Scientist: The target is a winged helix-turn-helix domain-containing protein from Microbacteriaceae: MHDAISGTSRLITLRFLLENPGSTRTQLVEGSGLTPSTARIVLRELEELGYVEADVTGDRNGRPVHYAARRDVLTDDLTAFVAWMLR

The starting design is a 65-residue minibinder: SEEAAELYAIFAEAFRKKAGTYKPNIRFEVLSDILSYIIIENADDPDDEMFRRILRVAEEVKARQ

A model of the two together, with the target as the first chain:
Amino acid sequence: MHDAISGTSRLITLRFLLENPGSTRTQLVEGSGLTPSTARIVLRELEELGYVEADVTGDRNGRPVHYAARRDVLTDDLTAFVAWMLR
Amino acid sequence: SEEAAELYAIFAEAFRKKAGTYKPNIRFEVLSDILSYIIIENADDPDDEMFRRILRVAEEVKARQ
């Protein structure tokens, strides 16, 4: 039972980080209404895809990790996707 | 905006044509969803860098048809 987590949660997370770069997972949860567990899973998925980057320096210093959407990666992949779709 | 409406129509037509070859995966879902968001959001900000690059590519591909 994770259909609501899949597409919608990923879009909510990407929108939030595009609008609020450098946010922590807690800020994402508070701003988006996602559950903490959903936010954790989605952030990991988006990092694996290359669309979100994390500031791991915060984790090593005991501070919260900050996340940002990779506009450059998204733009490149979106343009390739559009070219493929319209071929 | 007029540009956003045209891009949406182009995208909707292309998706319909690709429906038989489309294989869902997480990357395609993300790109499809965020593309729709970018098109809708730029009704208010047509100068967005991501939107303008997407529009340029769509125009180039359309011109080859």
């Amino acid at each position: 039972m994770h259909d609501a987590i899949s597409g919608t949660s990923r879009l909510i997370t990407l929108r939030f980080l595009l609008e609020n770069p450098g946010s922590t997972r807690t800020q994402l949860v508070e701003g988006s209404g996602l559950t903490p567990s959903t936010a954790r899973i989605v952030l990991r998925e988006l990092e694996e895809l290359g669309y979100v980057e994390a500031d791991v320096t915060g984790d090593r210093n005991g501070r919260p990790v900050h996340y940002a959407a990779r506009r450059d990666v998204l733009t490149d992949d979106l343009t390739a996707f559009v070219a493929w779709m319209l071929r | 905006s007029e540009e956003a409406a045209e891009l949406y129509a182009i995208f909707a037509e292309a998706f319909r044509k690709k429906a038989g070859t489309y294989k869902p995966n997480i990357r395609f879902e993300v790109l499809s969803d965020i593309l729709s968001y970018i098109i809708i959001e730029n009704a208010d900000d047509p100068d967005d860098e991501m939107f303008r690059r997407i529009l340029r590519v769509a125009e180039e591909v359309k011109a080859r048809q």

Where do they meet?

Colleague: The binder's three helices lie against the target's C-terminal stretch, including Leu78, Phe81, Met85 and Leu86. Its second helix also reaches target Arg10, Leu11 and Tyr51. All structures and binding effects here are predictions and may be mistaken.

Scientist: What does F15K do, in the binder's first helix?

Colleague: By the model, binding is about as likely as before. Lysine rests against target Met85 as phenylalanine does, presumably through its hydrocarbon stem, while binder Asp33 loses touch with target Leu11. The starting design stays.

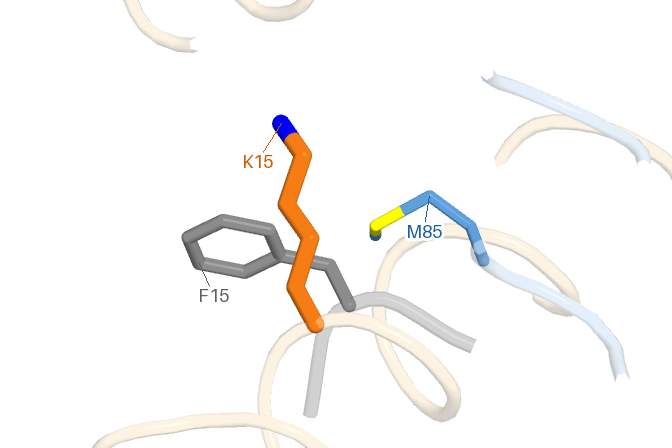
F15K beside target Met85, with the old side chain gray, the new one orange and the target's residues blue. Here and below, any dashes link polar atoms that lie close in one sampled model; the text follows the consensus of the predictions, so the two can differ.

Scientist: And F11R/M50Y, in the first and third helices?

Colleague: That pair is much less likely to bind, by the model. Originally, binder Phe11 touches target Met85, and binder Met50 meets target Arg71, Leu74 and Thr75. The variant cannot be placed reliably, so its contacts are unknown. Either the new charge or the stiff ring could be responsible.

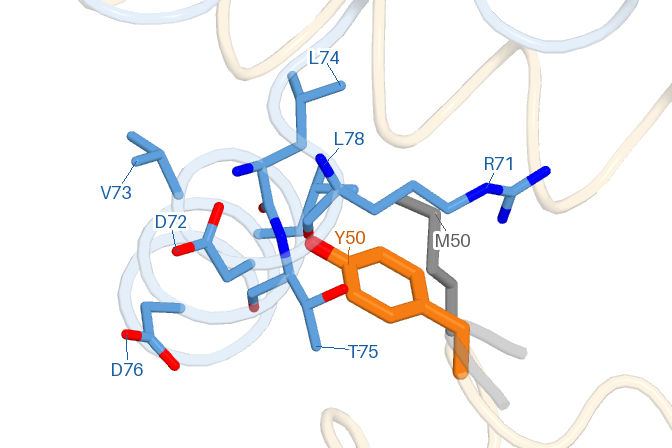
M50Y, overlaid on the earlier design's pose, near target Arg71, Leu74 and Thr75.

Scientist: What about R27K, in the second helix?

Colleague: The predicted chance of binding hardly moves. Lysine keeps the salt bridge to target Asp77 and leans on target Tyr51, but lacks arginine's hydrogen bond to that tyrosine and its contact with target Leu49. The positive charge may be what matters. Arginine stays.

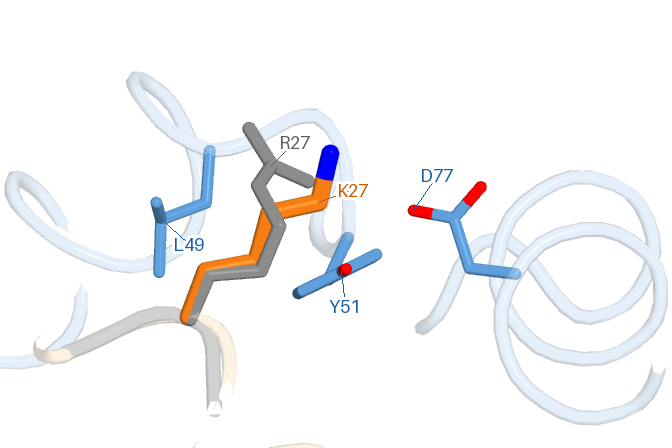
R27K with target Leu49, Tyr51 and Asp77.

Scientist: And L31K, a turn further along?

Colleague: The model makes it less likely to bind. Binder Leu31 nestles against target Asp77, Leu78 and Phe81, whereas the lysine variant has no dependable pose. Burying a charge there is probably costly, even near an aspartate.

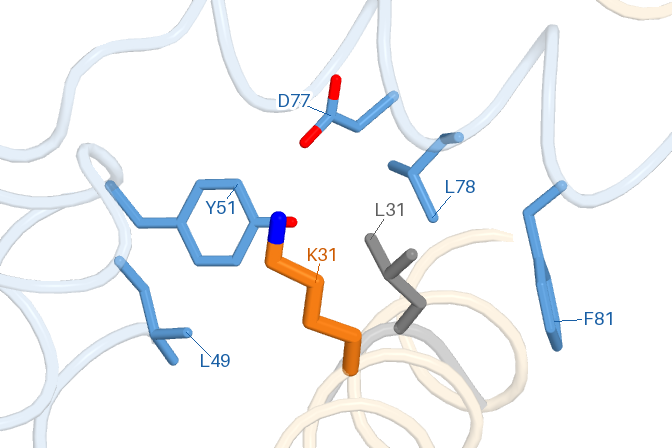
L31K, overlaid on the earlier design's pose, near target Asp77, Leu78 and Phe81.

Scientist: How does E29F fare, in the same helix?

Colleague: It is no more or less likely to bind, by the model. The glutamate's salt bridge to target Arg10 disappears, and phenylalanine finds no lasting partner. This design seems to manage without the bridge, but the substitution is not kept.

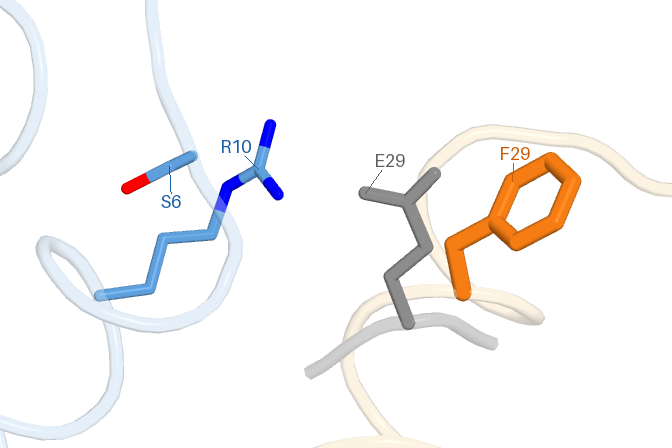
E29F near target Ser6 and Arg10.

Scientist: What comes of K17R/V57T, in the first and third helices?

Colleague: This variant is more likely to bind, by the model, and becomes the best design so far. Binder Lys17 has no stable contact, but arginine hydrogen-bonds to the backbone of target Met85. Threonine, similar in shape to valine, retains target Thr79 and Ala83 and adds Val82. Either substitution could supply the gain.

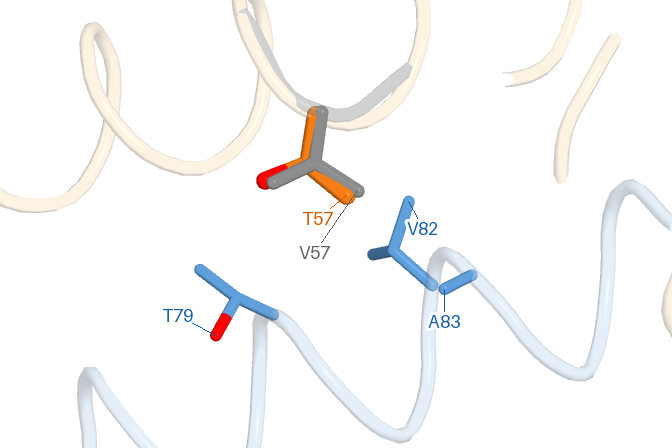
V57T against target Thr79, Val82 and Ala83.

Scientist: Building on that, I34L/A58V, in the second and third helices?

Colleague: Binding becomes more likely in the model, and both are carried forward. Isoleucine touches target Leu78; leucine reaches Leu74 too. Valine settles against target Leu86, which alanine only grazes. Binder Lys18 also loses a like-charge encounter with target Arg87. Fuller hydrophobic packing may outweigh the loss of binder Tyr37's hydrogen bond to target Glu19 and binder Asp33's contact with target Leu11.

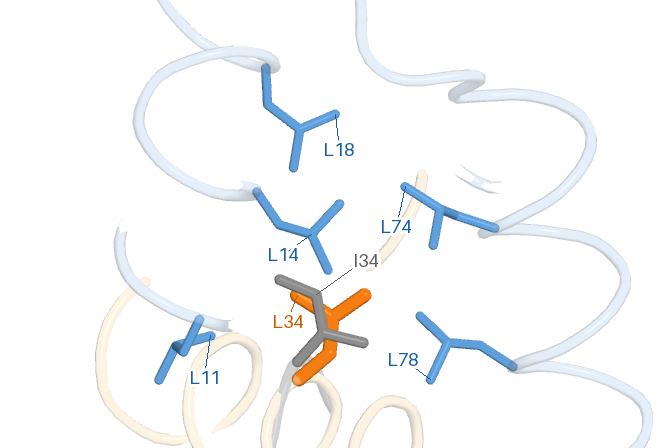
I34L among target leucines, including Leu74 and Leu78.

Scientist: What about Y22W/L34Y, in a loop and the second helix?

Colleague: The model finds binding about equally likely, so neither is kept. Tryptophan lies against target Trp84 just as tyrosine does. Binder Tyr34 adds target Leu11, Leu14 and Leu18 to leucine's contacts, and binder Tyr37 hydrogen-bonds to target Arg15, but binder Leu31 loses target Tyr51. Touching more residues need not help.

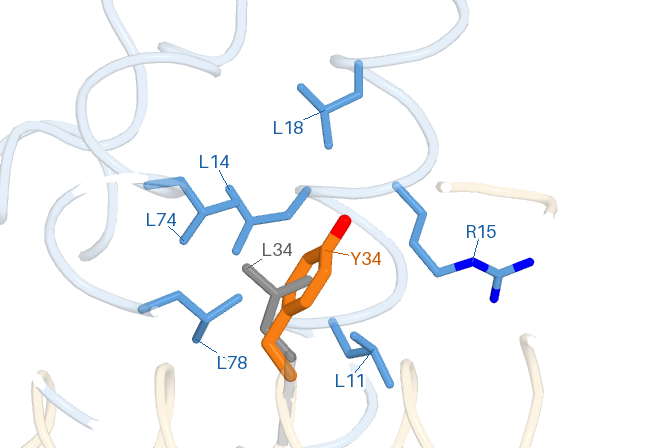
L34Y with target Leu11, Leu14, Leu18, Leu74 and Leu78.

Scientist: And F15K on the best design so far?

Colleague: Here it is more likely to bind, by the model, and is kept. Both side chains touch target Met85, and binder Lys18 loses a hydrogen bond to target Arg87's backbone, so the contacts don't explain the gain. Its earlier neutrality suggests the effect depends on the surrounding sequence.

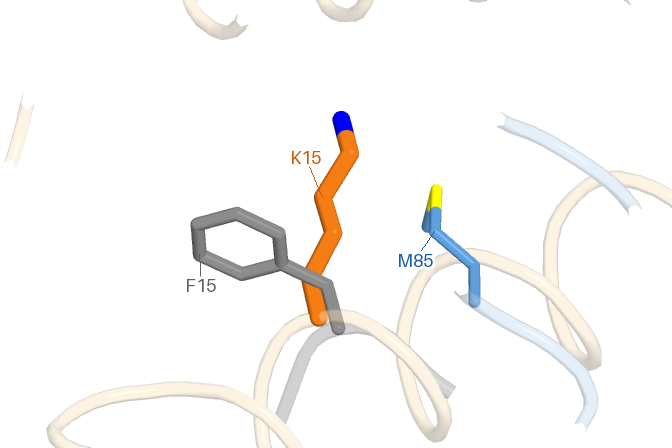
F15K next to target Met85.

Scientist: What does E29D/L31I do to the second helix?

Colleague: It leaves the design less likely to bind, by the model. The shorter aspartate loses the bridge to target Arg10. Isoleucine keeps leucine's neighbors, target Tyr51, Asp77, Leu78 and Phe81, but binder Arg53 loses its salt bridge to target Asp76 and its contact with target Thr79. The effects of reach and branching cannot be separated here.

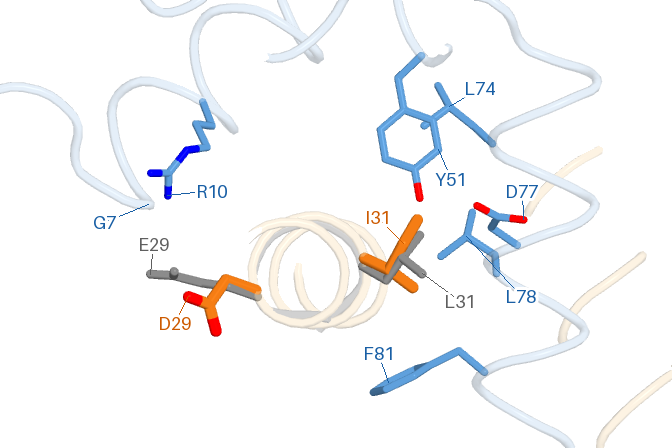
E29D/L31I with target Arg10, Tyr51, Asp77, Leu78 and Phe81.

Scientist: And F28V, in that same helix?

Colleague: The modelled likelihood of binding is essentially unchanged. Phenylalanine spans target Phe81 and Trp84, while valine reaches only Phe81. The ring appears dispensable, though it stays.

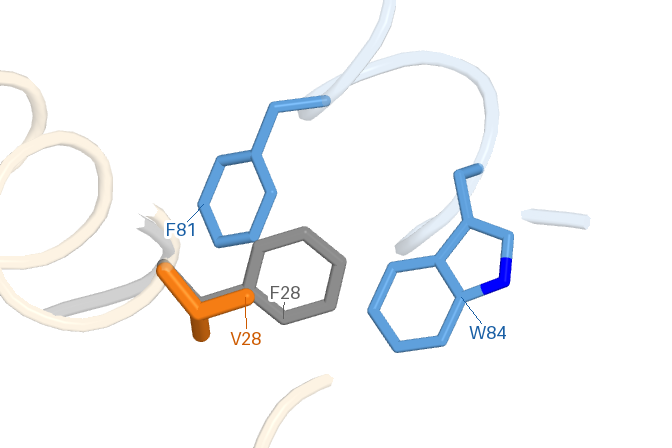
F28V beside target Phe81 and Trp84.

Scientist: What about N42H, at that helix's far end?

Colleague: By the model it is more likely to bind, giving a new best design so far. Neither asparagine nor histidine makes a persistent contact with the target, so the interface offers no explanation. An effect within the binder is possible.

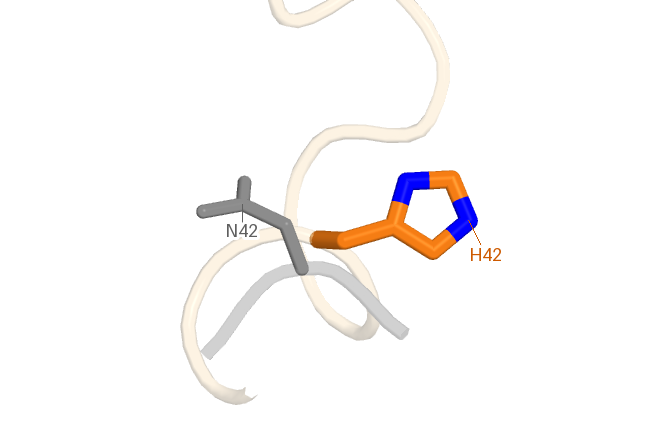
N42H, with no target residue close enough to be drawn.

Scientist: How about E6R/S36L, in the first and second helices?

Colleague: Binding stays about as likely, by the model, and neither is adopted. Neither position engages the target before or after, which may be why a charge reversal and an added hydrophobic group are tolerated.

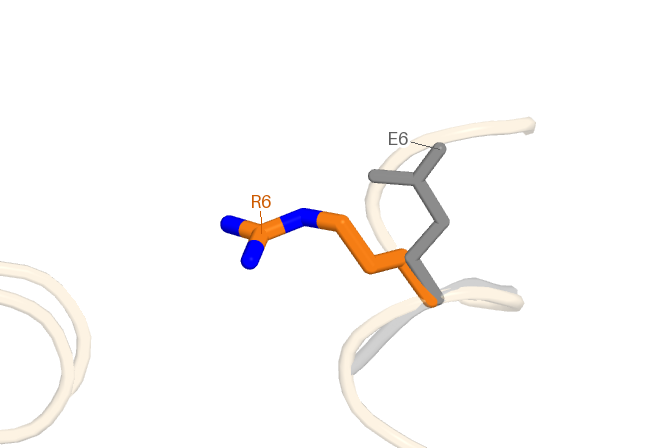
E6R, with no target residue near enough to show.

Scientist: And K18L/E29Q, in those same helices?

Colleague: The model rates this much less likely to bind. Leucine still touches target Trp84 and Met85 but cannot make lysine's hydrogen bond to the Trp84 backbone. Glutamine turns the salt bridge with target Arg10 into a hydrogen bond. Binder Arg17 also loses its bond to target Arg87's backbone, binder Tyr22 leaves target Trp84, and binder Arg64 nears the like-charged Arg87. Weakening both polar attachments together may explain the drop.

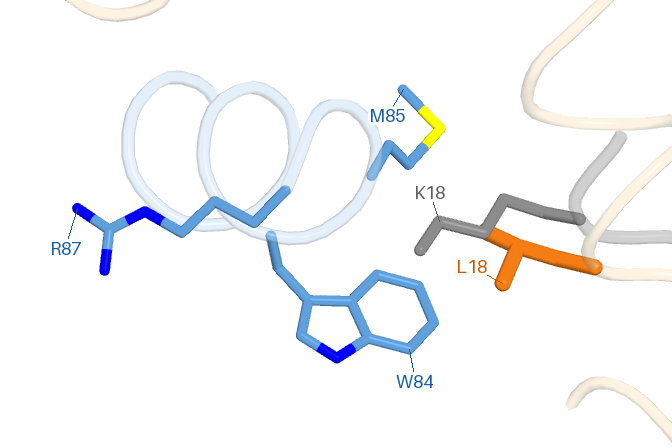
K18L near target Trp84, Met85 and Arg87.

Scientist: What happens with E29R/L35Y, both in the second helix?

Colleague: Binding is less likely, by the model. Arginine shares target Arg10's charge and loses the bridge. Tyrosine keeps leucine's contact with target Val82 but loses Phe81. The binder's first helix rearranges its contacts, and binder Ile54 leaves target Val82. Either charge or bulk could be the trouble.

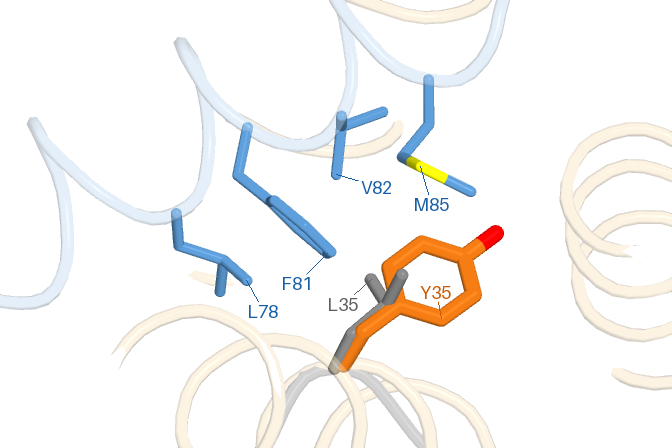
L35Y with target Leu78, Phe81, Val82 and Met85.

Scientist: And E29I alone?

Colleague: That makes binding less likely in the model. Isoleucine merely brushes target Arg10, where glutamate pairs with it. The bridge appears useful in this design, although phenylalanine's neutral result in an earlier step shows it isn't always required.

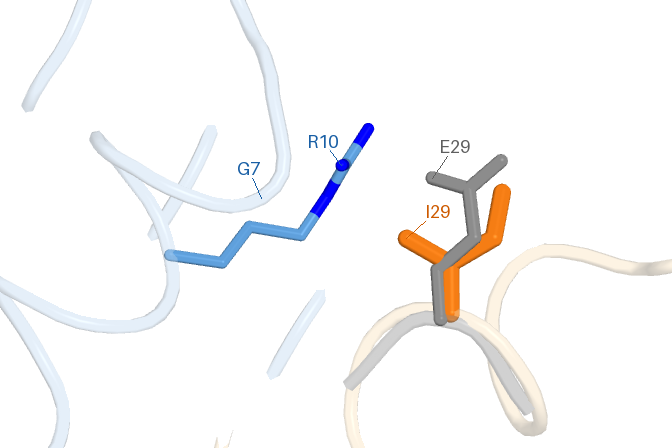
E29I near target Gly7 and Arg10.

Scientist: What about A14K/S32E, in the first and second helices?

Colleague: By the model, the pair is much less likely to bind. Alanine sits against target Met85, whereas lysine touches Leu86 instead. Glutamate takes serine's place against target Phe81. Binder Arg17 loses its bonds to the backbone of target Met85 and Arg87, and binder Phe28 loses target Trp84. Larger, charged side chains may crowd this hydrophobic surface, though neither substitution is tested alone.

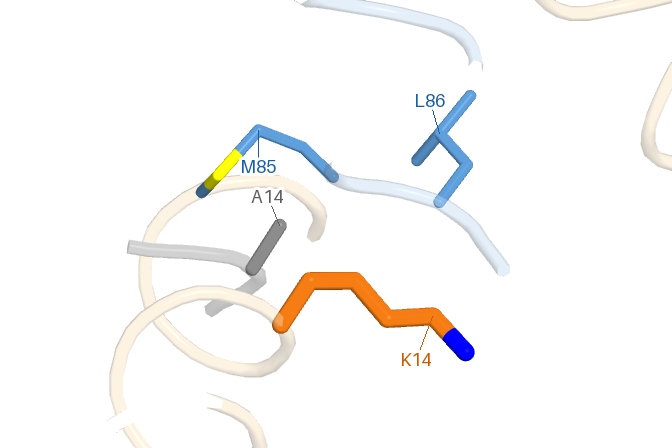
A14K beside target Met85 and Leu86.

Scientist: Which design is best overall?

Colleague: The one carrying F15K/K17R/I34L/N42H/V57T/A58V. By the model it is much more likely to bind than the start, and its interface is confidently predicted.

Its sequence is: SEEAAELYAIFAEAKRRKAGTYKPNIRFEVLSDLLSYIIIEHADDPDDEMFRRILRTVEEVKARQ

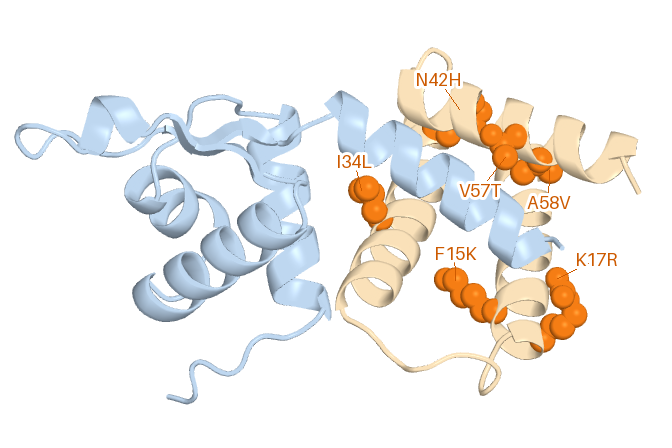
The whole final complex, target pale blue and binder pale orange, with side chains that differ from the start as orange spheres.

Scientist: So what does this target want from a binder?

Colleague: The predictions favor hydrophobic cover for its C-terminal helix. Binder Leu31, Leu34, Leu35 and Ile54 together cover target Leu74, Leu78, Phe81 and Val82, while binder Phe11, Val58 and Val61 meet target Leu86.

Around that core they favor long polar side chains. Binder Arg17 and Lys18 hydrogen-bond to the backbone of the target's last residues, a positive charge at binder position 27 pairs with target Asp77, and binder Glu29 pairs with target Arg10. Binder Lys15 and His42 are favored too, for reasons the contacts don't reveal.

They argue against lysine at binder position 31 and, in the later designs, against replacing binder Glu29. On the evidence of paired substitutions only, they also favor keeping binder Phe11, Lys18, Leu35 and Met50, and avoiding large charged side chains at binder positions 14 and 32.